# Fitting a nanobody to a RelE/ParE toxin

How do you cover a greasy patch without stranding the charges beside it? This site, on a type II toxin-antitoxin system RelE/ParE family toxin, places hydrophobic side chains from a strand and nearby helices next to glutamates, which are costly to bury without polar partners.

Target: MEFYSVLLKPSVEKDFRGLPKAILSRVFSAIENLGEEPFPSKAAKLEGMDRTFRIRIGDYRIIYEVEKTKKVITILYVRHRREVYRRF

Starting nanobody: QVQLVESGGGLVQPRGSLRLSCAASGFTLGILYISWYRQAPGKEREMVSTIKMYSGSTNYSDSVKGRFTISRDNAKNTVYLHMNSLKPEDTAVYYCNAKSFGQNPWGQGTQVTVSS

Predicted starting complex, target first:
């Protein structure tokens, strides 16, 4: 029962500060579960991107990358769905 | 930064009980999991139990299921390992470990000795 290491891109700390408190708690709970199971059924793989996935938390999206060999998850973005769509 | 301090180890007779504590300090909101590990002399360190800090879900190794219980007190930022029905093979140094964003600190360890 070894959990994945969870890393943050530097910008994600700012993303966390911008979240409503109720959403932040749900985001941390979802990230907690990703460390145990990085490929939950509700995660969608992003097309055109290597090892990159999306999870929905209300109107927000967690975008993350999985490195299976090193057992590392890197959180790339936690943003409102409108902002994620604008970037892609 | 997260620091962990274990306490509660000691000498106990077989079938006895002991409660270990893992007190966390620093940026405790970022702690996702706290786990207890143990290492007996000459053996590999092994996982004993894990608690998810946000969901409260718990896991146990097969060797301790039904005898050990992990719990948390969020007001004190402390995780406990309640050890019951102790056996000589539970003798080890017990360590707590936290998984936080980019940091996986360990405590110093606390000795548990179950007399034969």

Every structure and binding effect here comes from computer prediction, not measurement. Numbering runs sequentially along each chain, without an antibody scheme. Each variant changes the binder and is compared with the template, the best design so far, beginning with the sequence above.

## K52T

How does K52T affect predicted binding?

Result: It impairs binding. In CDR2, K52 lies against target E32 and forms a salt bridge with target E36. Threonine is short and neutral, so it probably cannot replace that pairing, and the variant has no reliable pose.

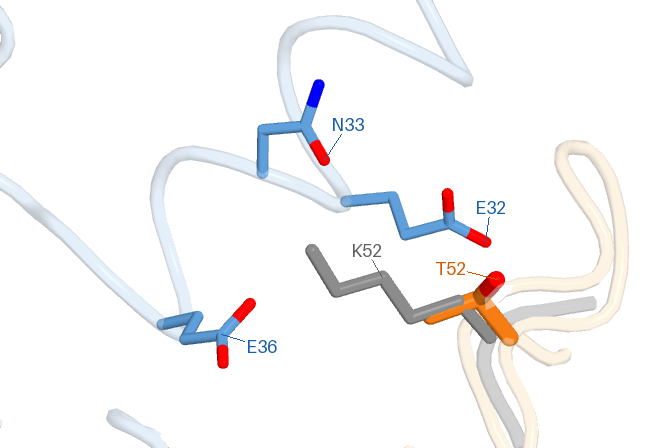
K52T overlaid on the template's pose, with the old side chain gray, the new one orange and target E32, N33 and E36 blue. Here and below, any dashes link polar atoms that lie close in one sampled model; the description keeps to bonds found in a majority of the models.

## L32N

Is L32N expected to enhance or reduce affinity?

Result: A large reduction is expected. L32, in CDR1, nestles against target V6 and E32. With asparagine the binder cannot be placed confidently, perhaps because a polar amide suits the valine's surface poorly.

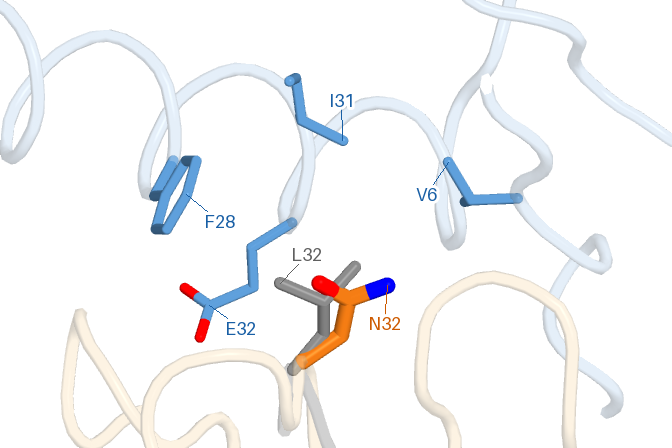
L32N overlaid on the template's pose, near target V6, F28, I31 and E32.

## T50N

True or false: T50N strengthens predicted binding.

Result: False; modelled binding weakens. T50, in CDR2, touches target F3. Asparagine lacks threonine's methyl group, which may suit that ring, but no dependable pose emerges to check this.

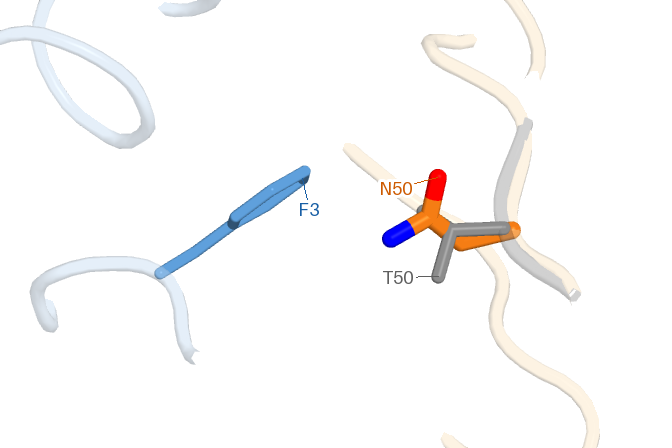
T50N overlaid on the template's pose, beside target F3.

## Y33G

True or false: Y33G weakens predicted binding.

Result: False; computed binding barely shifts. Y33, in CDR1, rests on target F3 and E32 and hydrogen-bonds to the backbone of target E32 and G35. Glycine keeps none of this. Binder K52 also loses packing against target E36, while binder L29 gains target E13. The contacts do not explain why the loss costs so little. The template keeps Y33.

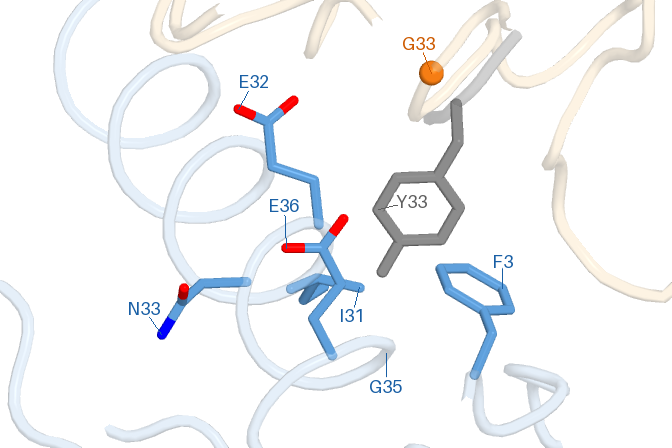
Y33G with target F3, E32, G35 and E36.

## K52L

Would K52L change predicted binding?

Result: Yes, it is modelled as much weaker, with no trustworthy pose. Leucine offers a hydrocarbon surface but no charge for target E36, suggesting that packing alone is insufficient here.

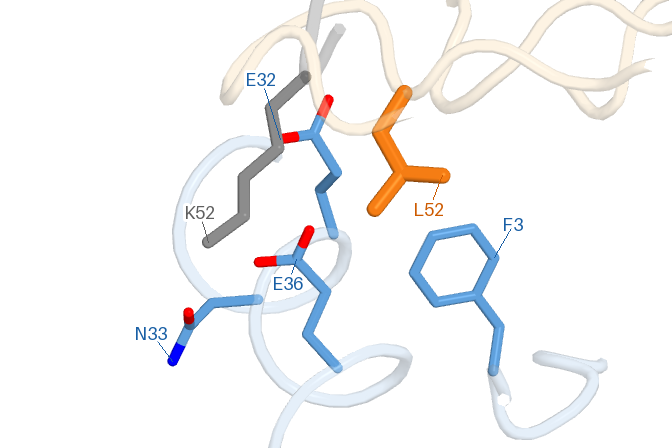
K52L with target F3, E32, N33 and E36.

## L32E and Y54L

What do L32E and Y54L together do to predicted binding?

Result: They impair it severely, leaving the pose uncertain. L32E puts an acid where leucine meets target V6 and E32, inviting repulsion. Y54L removes a CDR2 ring that covers target F28, S29 and E32. Either change, or both, could be responsible.

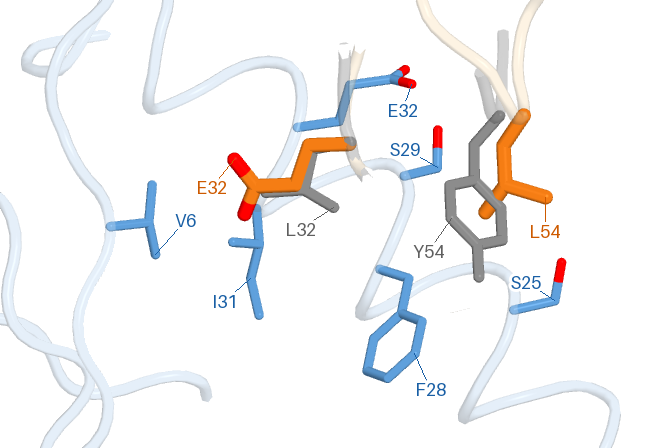
L32E and Y54L overlaid on the template's pose, near target V6, F28, S29 and E32.

## M53N

Should M53N raise or lower computed affinity?

Result: It is expected to lower it. M53, in CDR2, hydrogen-bonds to target E32 through its backbone, which asparagine could also do. The variant has no convincing pose, and the contacts leave the cause unclear.

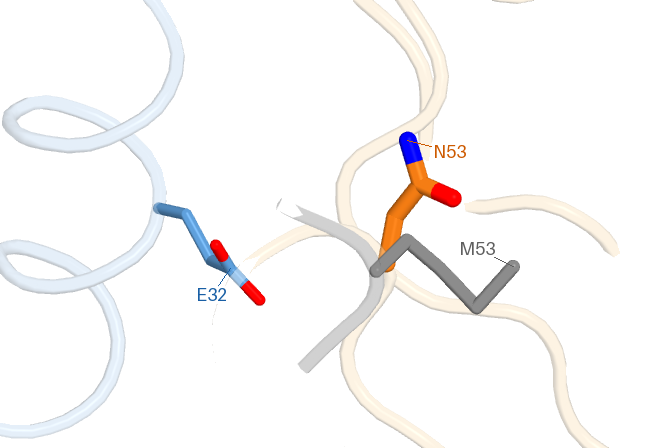
M53N beside target E32.

## K99D and S100I

True or false: K99D with S100I strengthens predicted binding.

Result: True, modelled binding improves, and this becomes the template. In CDR3, K99 leans on target F3 and S100 grazes target V6. Neither replacement holds a steady contact, although binder L29 now reaches target E13. The benefit may be indirect, and this variant cannot credit either change alone.

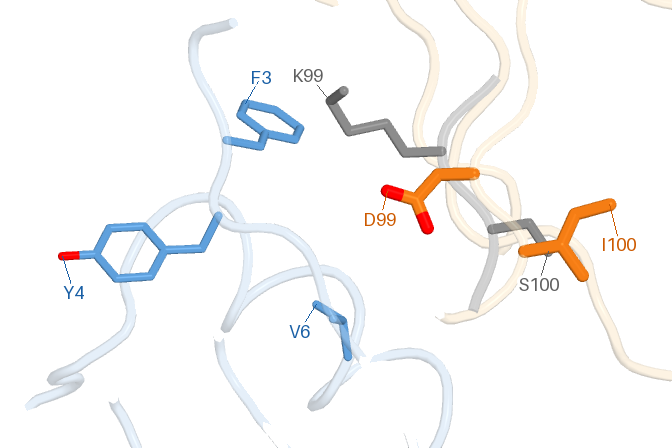
K99D and S100I with target F3, Y4 and V6.

## D99K

True or false: D99K makes a weaker predicted binder.

Result: True, computed binding weakens. The restored lysine only brushes target F3. With I100 held constant, aspartate is therefore preferred despite lacking a steady contact, possibly through loop shape or overall charge. D99 stays.

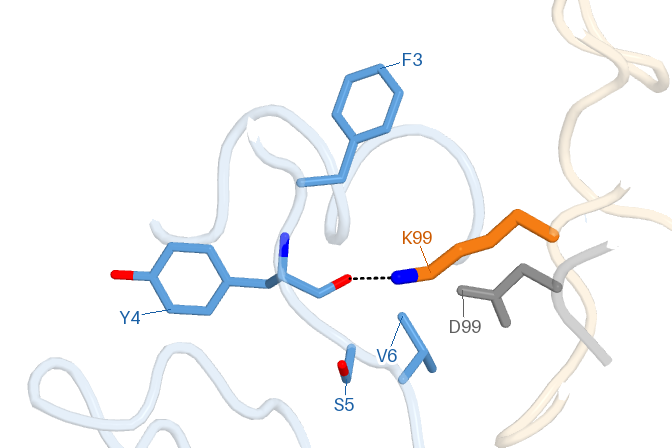
D99K with target F3, Y4, S5 and V6.

## G102F

Would G102F alter modelled binding?

Result: Yes, it is predicted to be far weaker, with no credible pose. G102, in CDR3, makes a backbone-to-backbone hydrogen bond with target V6. A bulky ring may block that close approach to the strand or disfavor a bend that glycine permits.

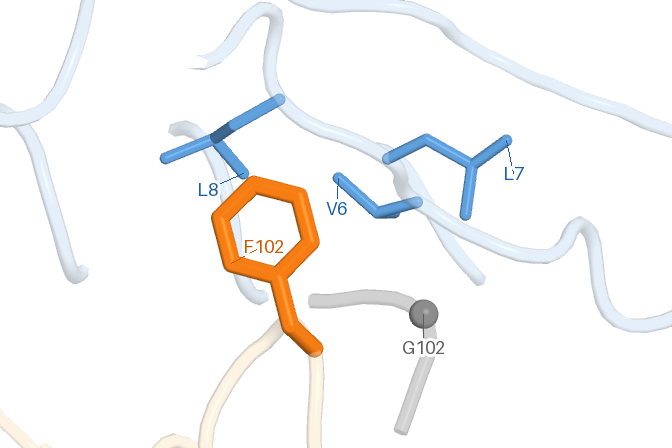
G102F with target V6, L7 and L8.

## N59Y

What is the predicted effect of N59Y?

Result: Binding improves, and Y59 joins the template. In the previous template, this CDR2 asparagine only skims target F3 and E36. Tyrosine packs against target M1 and hydrogen-bonds to its backbone, so its reach and polar tip plausibly help secure the target's N-terminus.

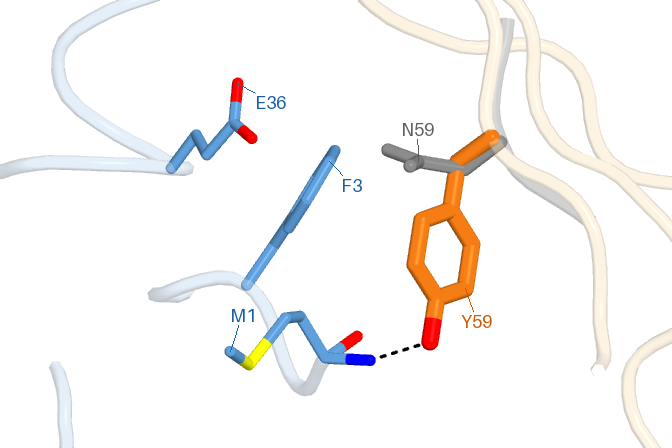
N59Y with target M1, F3 and E36.

## L29G

Is L29G expected to enhance or reduce affinity?

Result: A reduction is expected. Glycine gives up this CDR1 leucine's packing against target E13, and binder Y54 loses target S29. Binder Y33 gains a bond to the backbone of target G35 and T50 meets target F3, but these apparently do not compensate.

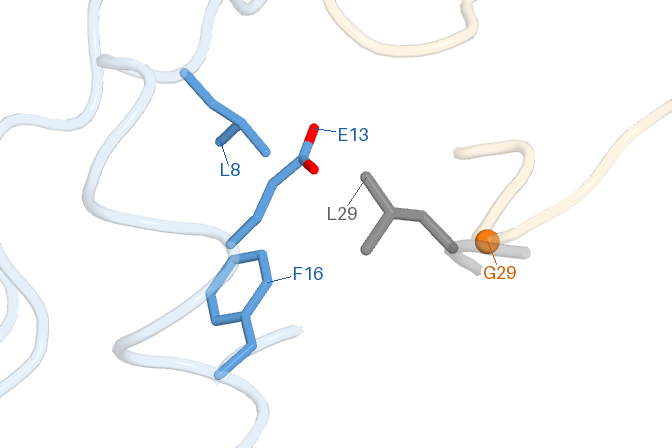
L29G with target L8, E13 and F16.

## G56D

True or false: G56D strengthens predicted binding.

Result: False; modelled binding is essentially unchanged. G56, in CDR2, scarcely reaches target E32, and aspartate makes no lasting contact, though binder F101 picks up target I31. The position seems peripheral enough to tolerate an acid. The template keeps G56.

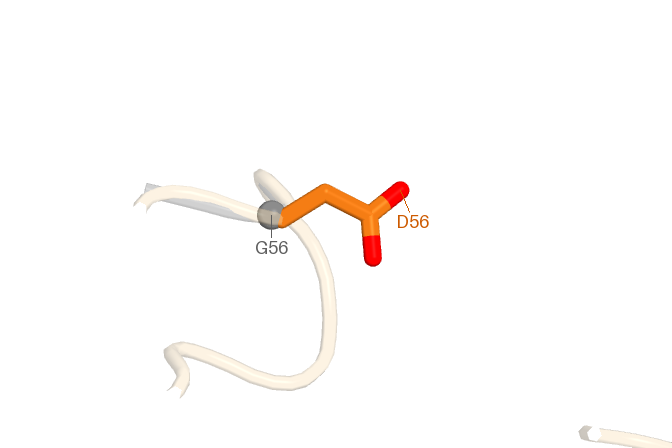
G56D, with no target residue close enough to draw.

## Y33R and K52R

True or false: Y33R with K52R weakens predicted binding.

Result: True, computed binding weakens. R33 keeps target F3 but loses tyrosine's contacts with target E32. R52 retains the salt bridge to target E36 but lacks lysine's current packing on target F3 and hydrogen bond to target N33.

Binder L32 also loses target V6 and I31, and binder S55 a hydrogen bond to target E32, while F101 gains target I31. The arginines may disturb their neighbors, but their effects cannot be separated.

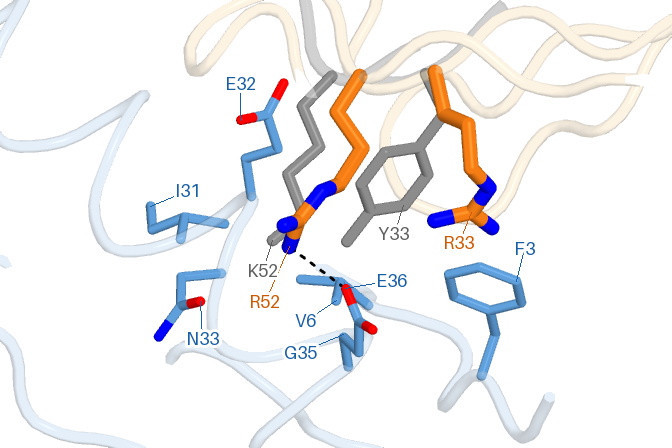
Y33R and K52R with target F3, E32, N33 and E36.

## K52I

Would K52I make any difference to predicted binding?

Result: Yes, it is modelled as much weaker, and the pose is unresolved. Isoleucine can form neither the salt bridge to target E36 nor lysine's hydrogen bond to target N33. As with threonine and leucine, the missing long, charged side chain is the likely cause.

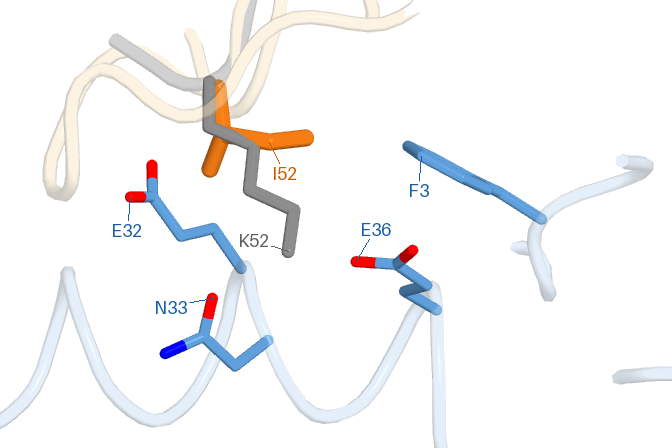
K52I overlaid on the template's pose, near target F3, E32, N33 and E36.

## F101W

How does F101W affect computed binding?

Result: It impairs binding. F101, in CDR3, sits on target V6, L8 and F28, and tryptophan extends to target F16 and I31 too. Binder T50 gains target F3, but binder L32 loses target I31 and Y54 loses target S29. The larger ring may win contacts at its neighbors' expense.

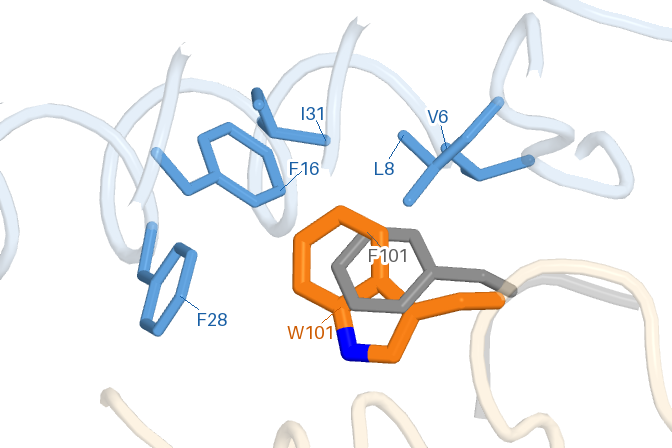
F101W with target V6, L8, F16, F28 and I31.

## L32V

Should L32V raise or lower predicted affinity?

Result: It is expected to lower it. Leucine now spans target V6, I31 and E32, whereas valine reaches only E32. New hydrogen bonds from binder Y33 and D99 to the backbone of target Y4 and V6, respectively, do not offset this. Alongside L32N, this suggests that both length and hydrophobicity matter.

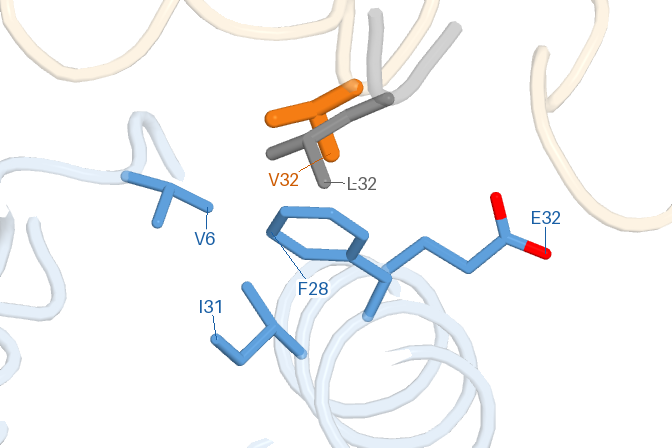
L32V with target V6, F28, I31 and E32.

## L29I

True or false: L29I strengthens predicted binding.

Result: True, modelled binding improves, and I29 enters the template. Leucine touches only target E13, while isoleucine also reaches target L8, F16 and F28. Its different branching seems to fit this hydrophobic patch better.

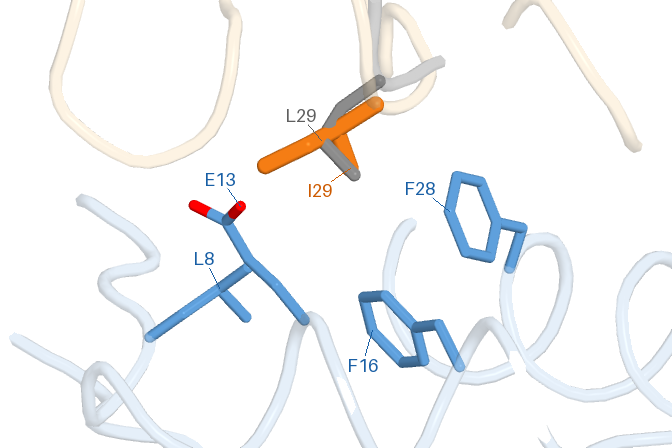
L29I with target L8, E13, F16 and F28.

## S55Y

True or false: S55Y makes a weaker predicted binder.

Result: False, it is predicted to bind more strongly and is kept. At this CDR2 position, tyrosine gives up serine's side-chain hydrogen bond to target E32, keeps the backbone one, and lies across target S29 and N33. Binder F101 gains target I31, while I29 loses target F16. Covering more of the helix probably outweighs the losses.

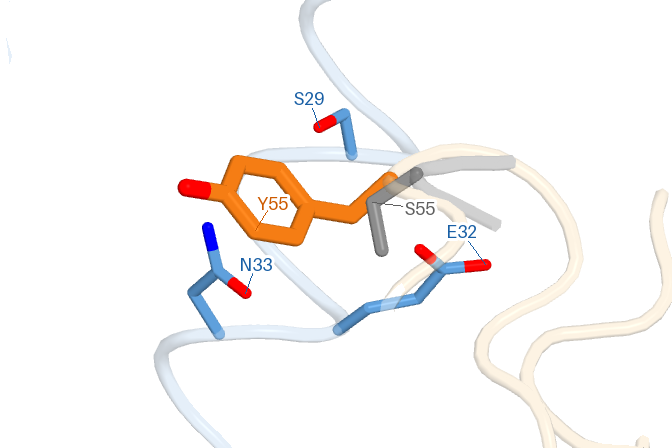
S55Y with target S29, E32 and N33.

## The resulting design

The best design carries L29I, S55Y, N59Y, K99D and S100I. It is predicted to bind far better than the start, with a confidently modelled interface.

Sequence: QVQLVESGGGLVQPRGSLRLSCAASGFTIGILYISWYRQAPGKEREMVSTIKMYYGSTYYSDSVKGRFTISRDNAKNTVYLHMNSLKPEDTAVYYCNADIFGQNPWGQGTQVTVSS

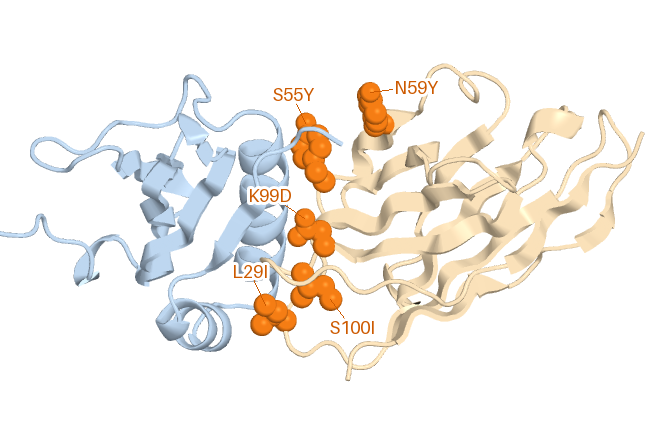
The final complex, with the target pale blue, the binder pale orange and side chains that differ from the start as orange spheres.

## What this target wants

The predictions favor close-fitting hydrophobic side chains over target V6, L8, F16, F28 and I31. Binder F101 touches all five in the final model, with L32 alongside. Isoleucine is preferred at binder position 29, although its only clear final contact is target E13. Glycine at binder position 102 lets the backbone meet target V6.

Around the acidic helix, they favor binder K52 paired with target E36, and the backbone of binder residues 53 to 55 bonded to target E32. Binder tyrosines 54 and 55 cover the helix, and Y59 reaches target M1. T50, M53 and D99 are worth keeping for less certain reasons, while glycine at 33 and aspartate at 56 are tolerated.

The predictions argue against neutral residues at binder position 52, shorter or polar ones at 32, paired arginines at 33 and 52, glycine at 29, and extra bulk at 101 or 102.